The target is a bacterial plasmid maintenance system killer protein.

Target sequence: MNIYTEDEALIELLEEGCTNDKRYKKLPKDVIKGYIKAYNHLRAATRIEDLFRVGSLHYERLKGNLKDLESVRCTGRWRLIFKSSAIDGSLIITEIELIEISNHYGD

Starting nanobody binder: QLQLVESGGGLVQAGGSLRLSCTASGSMHAMGWFRQGPGKEREFVAVITTQSGSTYYVDSVKGRFTISRDNAKNTLYLQMNSLKSEDTAVYYCAAGDDILEDGYDYWGKGTRVTVSS

The two are predicted to dock like this:
């Protein structure tokens, strides 16, 4: 199972704990820690139900127009938006693409 | 203060193609297209993320529409193929720091697309 992103800011947050990207350079440190913790839970998952089992993640699929996307909680209202891919006819995760950290989710 | 100007709208027969352009005065993480048909609410069509180039589409246009971006020109495109009468709408370019629908802070004035049967 591979986790990847081409968004350099998301990689910098994992590797450096900070980034100069305007979207994220002012993120509170607890949000960054929450993102890293959420990322580590995604790394440990083998199946979709593994994400539901971690209650602090509050795993959800998005509704409406972006229904192929998923979210887990970093902290508070901040979410990691991602897309998982699974083996056809199973819930075994093969890839996770990290997309963004957002505070616009829900409500 | 980001400015977005759409162009390329027009009248086309069903089954035809059009390419919409949106010239932007800068870029943001999410750059996308929305549309509003007669008597309908504005709906999401497509988005591209400028960092990774990942694209997402509403189901009704998958396989027919392609969003793309020219970084050098700060121009967003929507290639619309196999057009149907239900694609008739005013198409809006939008930009924001978040791909979710309430994350778009800047909007163009729109360009009209009419698909005749």
């Amino acid at each position: 199972m591979n986790i990847y992103t081409e968004d350099e800011a998301l990689i910098e947050l994992l590797e450096e704990g900070c980034t100069n990207d305007k979207r994220y350079k002012k993120l509170p440190k607890d949000v960054i820690k929450g993102y890293i913790k959420a990322y580590n839970h995604l790394r440990a998952a083998t199946r979709i139900e593994d994400l539901f089992r971690v209650g602090s993640l509050h795993y959800e699929r998005l509704k409406g127009n972006l229904k192929d996307l998923e979210s887990v909680r970093c902290t508070g209202r901040w979410r990691l938006i991602f897309k998982s891919s699974a083996i056809d006819g199973s819930l075994i995760i093969t890839e996770i693409e990290l997309i963004e950290i957002s505070n616009h989710y829900g409500d | 203060q980001l400015q977005l100007v759409e162009s390329g709208g027009g009248l086309v027969q069903a089954g035809g193609s059009l390419r919409l352009s949106c010239t932007a005065s800068g870029s943001m993480h999410a750059m996308g297209w929305f549309r509003q048909g007669p008597g309908k609410e504005r709906e999401f069509v497509a988005v591209i993320t400028t960092q990774s180039g990942s694209t997402y589409y509403v189901d009704s246009v998958k396989g027919r529409f392609t969003i793309s971006r020219d970084n050098a020109k700060n121009t967003l495109y929507l290639q619309m193929n196999s057009l149907k009468s239900e694609d008739t709408a005013v198409y809006y370019c939008a930009a924001g720091d978040d791909i979710l629908e309430d994350g778009y802070d800047y909007w163009g004035k729109g360009t009209r697309v009419t698909v005749s049967s």

All structures and binding effects here are computed rather than measured, so experiments could tell a different story.

## Mutant 1

Problem: What does changing binder aspartate 98 to serine do?

Solution: The calculation strongly favors it, and this mutant becomes the running best. Asp98 sits near the target's Glu100, another negative charge. Ser98 hydrogen-bonds to that glutamate while keeping the bond to target Ser102 and the contact with His104. Replacing repulsion with a hydrogen bond probably explains the gain.

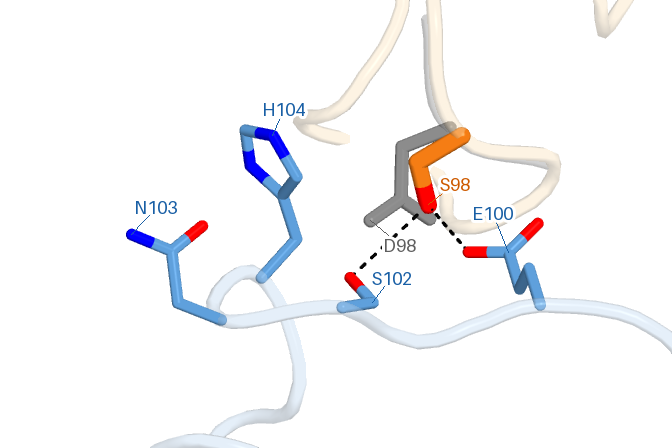
Aspartate 98 (gray) to serine (orange), with target Glu100, Ser102 and His104 in blue. Each close-up shows one of several predicted models, with close polar atoms joined by dashes; only those that persist from model to model count as bonds in the text.

## Mutant 2

Problem: With Ser98 in place, how does binder aspartate 97 to glycine fare?

Solution: The predicted effect is negative. Asp97 rests against target Arg23, which glycine scarcely reaches. Losing that contact likely matters, and Asp97 stays.

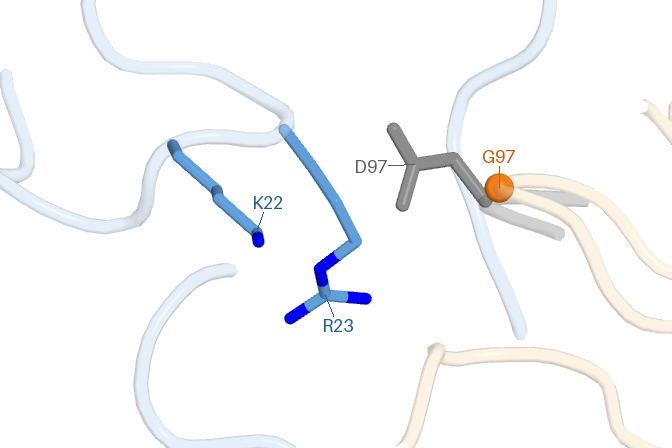
Aspartate 97 to glycine, with target Lys22 and Arg23.

## Mutant 3

Problem: What follows from changing binder tyrosine 56 to serine?

Solution: The calculation disfavors it. Both residues touch target Leu69, but serine presumably covers this nonpolar side chain less well. New hydrogen bonds appear elsewhere, while binder Ser98 loses its hold on target Ser102 and His104.

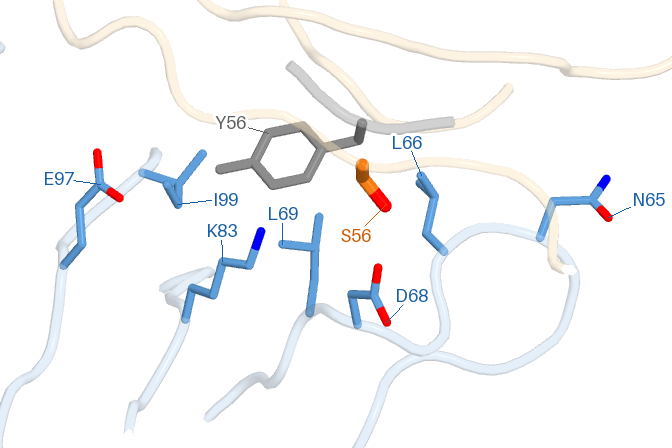
Tyrosine 56 to serine, with target Leu66, Leu69 and Ile99.

## Mutant 4

Problem: How does binder histidine 29 to tyrosine compare with the running best?

Solution: Its predicted effect is negative. His29 hydrogen-bonds to target Arg23 and Glu100. Tyrosine still lies against Arg23 but makes neither bond, suggesting that a ring alone cannot replace histidine's well-placed nitrogens.

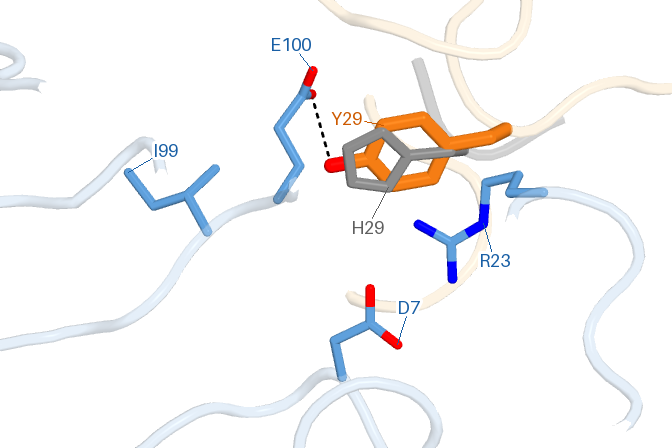
Histidine 29 to tyrosine, with target Arg23 and Glu100.

## Mutant 5

Problem: What about binder histidine 29 to glycine?

Solution: This mutation is strongly disfavored by the calculation. The mutant cannot be placed reliably on the target, so its contacts are unknown. Removing the side chain that links target Arg23 and Glu100 is a plausible cause.

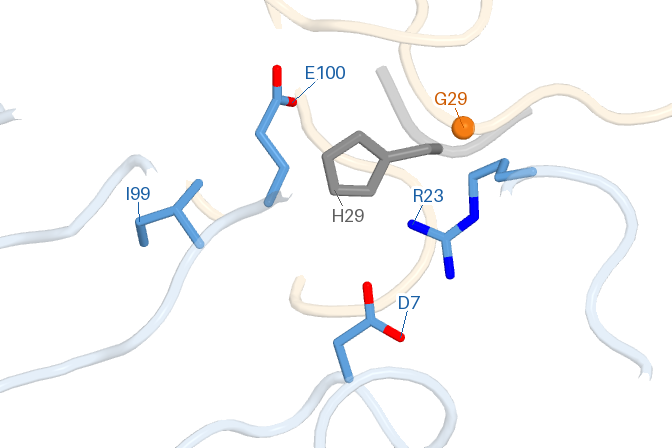
Histidine 29 to glycine, with target Asp7, Arg23 and Glu100.

## Mutant 6

Problem: What is the effect of binder glutamine 51 to asparagine?

Solution: The prediction is negative. Gln51 leans on target Asp7, and the shorter asparagine hydrogen-bonds to it instead. These contacts do not explain the decline, and Gln51 stays.

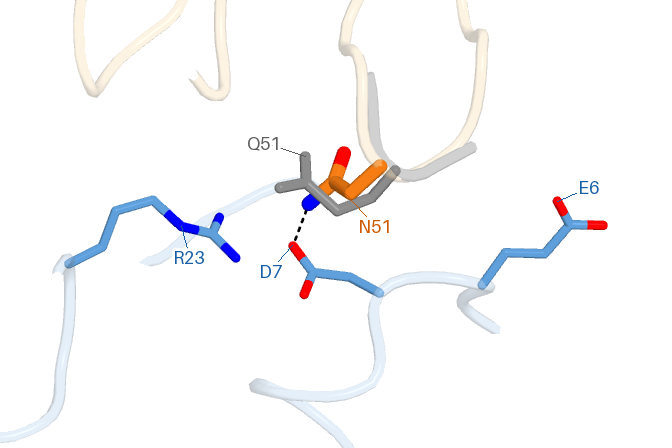
Glutamine 51 to asparagine, with target Glu6, Asp7 and Arg23.

## Mutant 7

Problem: How does binder leucine 100 to proline fare?

Solution: The calculation strongly disfavors it. Leu100 sits against target His104 and Tyr105, whereas the mutant has no dependable modelled arrangement. Proline may distort the loop, since it restricts the backbone and lacks an amide hydrogen.

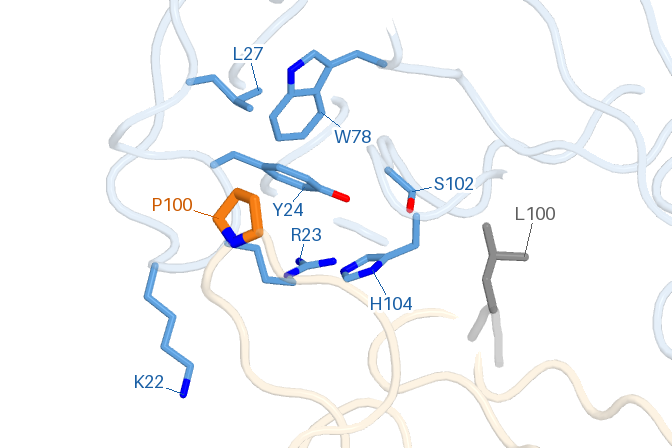
Leucine 100 to proline, overlaid on the earlier design's pose, with target Arg23, Ser102 and His104.

## Mutant 8

Problem: What happens on changing binder histidine 29 to arginine?

Solution: The predicted effect is large and negative. No trustworthy complex emerges to show what replaces histidine's bonds. A long, positive side chain may fit poorly beside the target's own Arg23, even with its Glu100 nearby.

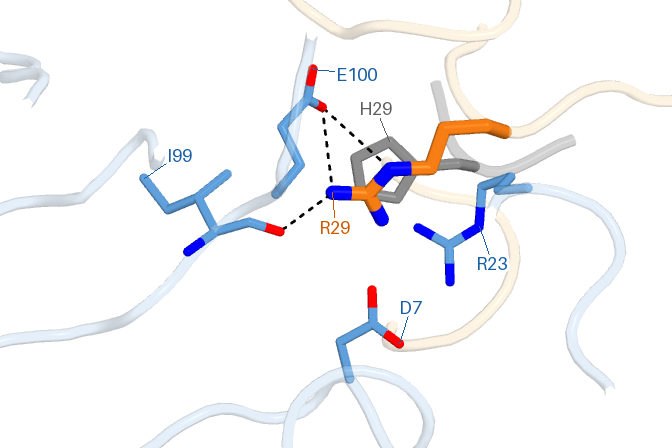
Histidine 29 to arginine, with target Arg23 and Glu100.

## Mutant 9

Problem: What does binder leucine 100 to histidine do?

Solution: It is favored by the calculation and joins Ser98 in the running best. Like leucine, His100 contacts target His104 and Tyr105. It adds a hydrogen bond to the backbone of His104 and a backbone hydrogen bond with Tyr105. These probably outweigh the costs elsewhere: binder Asp102 parts from target His104, binder Phe44 leaves target Leu66, and binder Lys62 approaches the like-charged target Lys67.

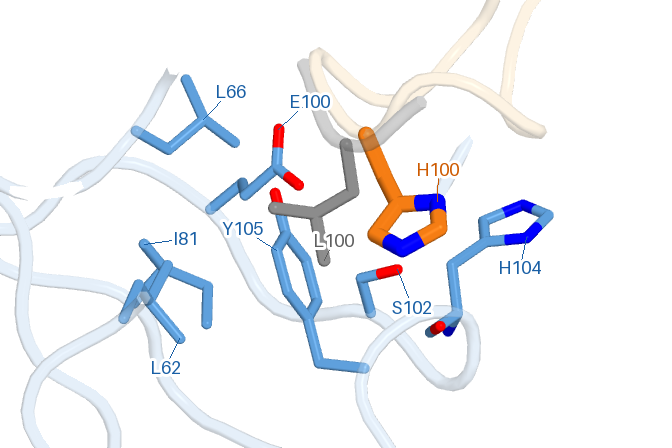
Leucine 100 to histidine, with target Ser102, His104 and Tyr105.

## Mutant 10

Problem: With Ser98 and His100 in place, how does binder serine 52 to arginine fare?

Solution: The predicted effect is strongly negative. Ser52 only grazes target Glu6 and Glu97. Arginine forms a salt bridge with Glu97 and a hydrogen bond to target Tyr4, lying against both. The contacts look attractive and leave the result unexplained. Ser52 stays.

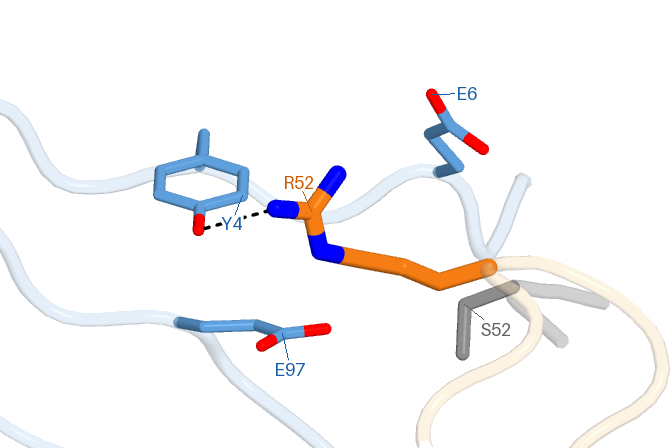
Serine 52 to arginine, with target Tyr4, Glu6 and Glu97.

## Mutant 11

Problem: What comes of changing binder aspartate 97 to tyrosine?

Solution: The calculation disfavors it by a wide margin. Tyrosine keeps the contact with target Arg23 and also reaches Lys22. Since glycine and tyrosine both remove a negative charge and both fall behind, this positive patch may prefer an acidic partner.

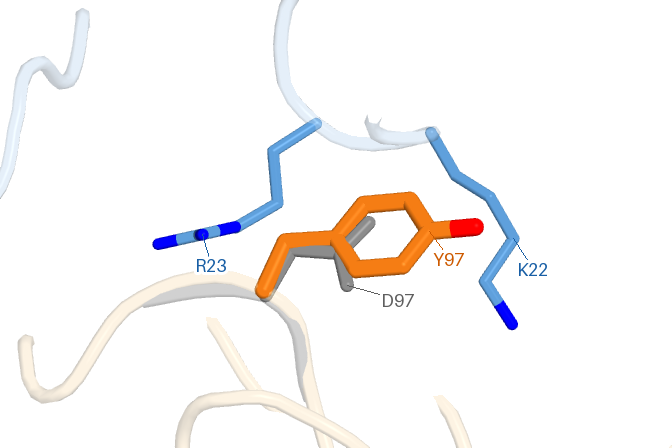
Aspartate 97 to tyrosine, with target Lys22 and Arg23.

## Mutant 12

Problem: How does binder isoleucine 99 to phenylalanine compare with the running best?

Solution: A large negative effect is predicted. Binder Ile99 nestles against target Leu66 and makes a backbone hydrogen bond to target Glu100. The mutant's placement is uncertain, but a broad, rigid ring may not fit where the branched chain does.

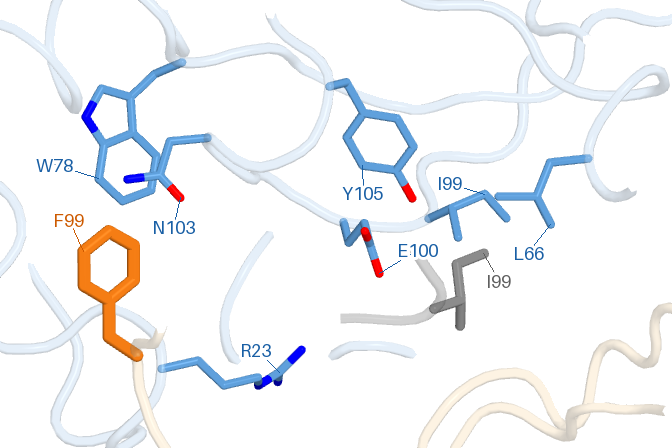
Isoleucine 99 to phenylalanine, overlaid on the earlier design's pose, with target Leu66, Trp78 and Glu100.

## Mutant 13

Problem: What does histidine 29 to glycine do now that the binder carries His100?

Solution: Again the calculation strongly disfavors it. This time the contacts can be read: Gly29 hardly reaches target Arg23, and the hydrogen bonds to that residue and target Glu100 are gone. This supports the idea that His29 is an anchor.

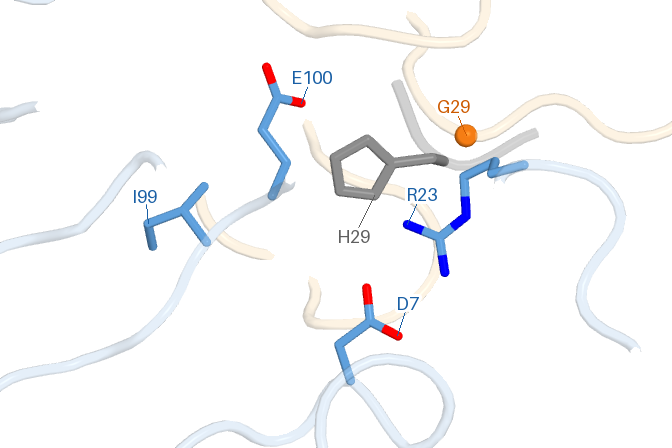
Histidine 29 to glycine, with target Arg23, Ile99 and Glu100.

## Mutant 14

Problem: What is the effect of binder serine 98 to glycine?

Solution: The prediction is strongly negative. Glycine lacks the hydroxyl that can bond to target Glu100, and the mutant finds no convincing position on the target. Being uncharged is apparently insufficient here, and glycine may also loosen the loop.

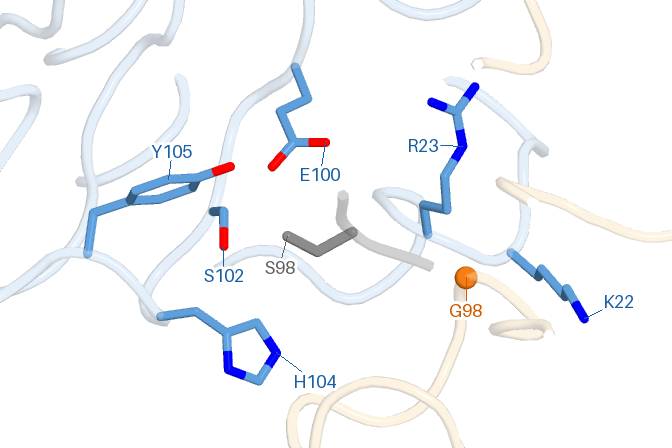
Serine 98 to glycine, overlaid on the earlier design's pose, with target Glu100, Ser102 and His104.

## Mutant 15

Problem: What happens on changing binder tyrosine 56 to phenylalanine?

Solution: The predicted effect is roughly neutral, so the running best keeps Tyr56. Either ring lies against target Leu66 and Leu69. Taken with the serine mutant, this suggests that the ring matters and its hydroxyl is dispensable.

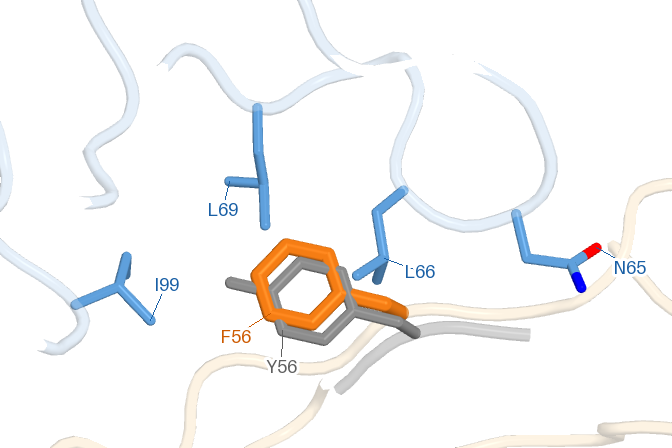
Tyrosine 56 to phenylalanine, with target Leu66 and Leu69.

## Mutant 16

Problem: How does binder histidine 100 to tryptophan fare?

Solution: It is heavily disfavored by the calculation. His100 both touches and hydrogen-bonds to target His104 and Tyr105, while the mutant yields no reliable complex. Tryptophan may be too bulky for a site that accommodates leucine and histidine.

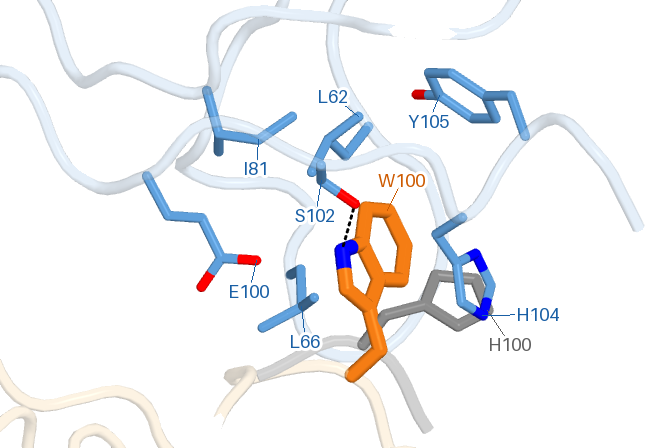
Histidine 100 to tryptophan, with target Leu66, His104 and Tyr105.

## What the predictions favor

The overall best is mutant 9, which combines aspartate 98 to serine with leucine 100 to histidine. The calculation strongly favors it over the start, with moderate confidence in its modelled interface.

Final sequence: QLQLVESGGGLVQAGGSLRLSCTASGSMHAMGWFRQGPGKEREFVAVITTQSGSTYYVDSVKGRFTISRDNAKNTLYLQMNSLKSEDTAVYYCAAGDSIHEDGYDYWGKGTRVTVSS

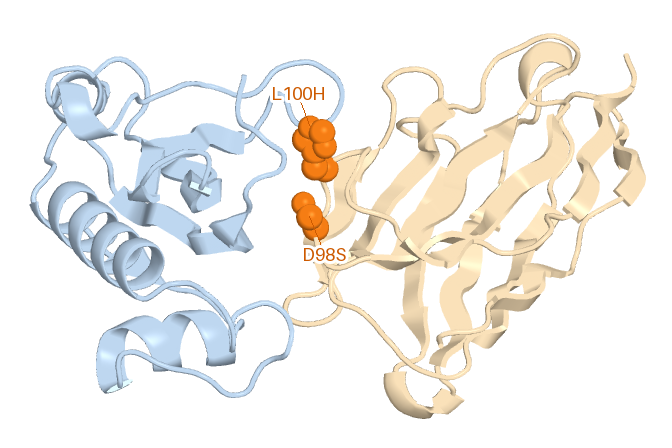
The final complex, with the target pale blue, the binder pale orange and the side chains that differ from the start as orange spheres.

In the models, binder His29 and loop positions 97 to 100 carry the interface. The predictions favor histidine at 29 to link target Arg23 and Glu100, and aspartate at 97 beside that arginine. They favor a small, neutral hydrogen-bond donor at 98 facing target Glu100, isoleucine at 99 against target Leu66, and histidine at 100 to engage target His104 and Tyr105. At binder position 56, either tyrosine or phenylalanine suits the target's Leu66 and Leu69.

The predictions argue against a negative charge at binder position 98, glycine at 29, 97 or 98, proline at 100, and the larger side chains tried at 29, 97, 99 and 100. They also favor keeping binder Gln51 and Ser52, where replacements gain hydrogen bonds yet weaken predicted binding.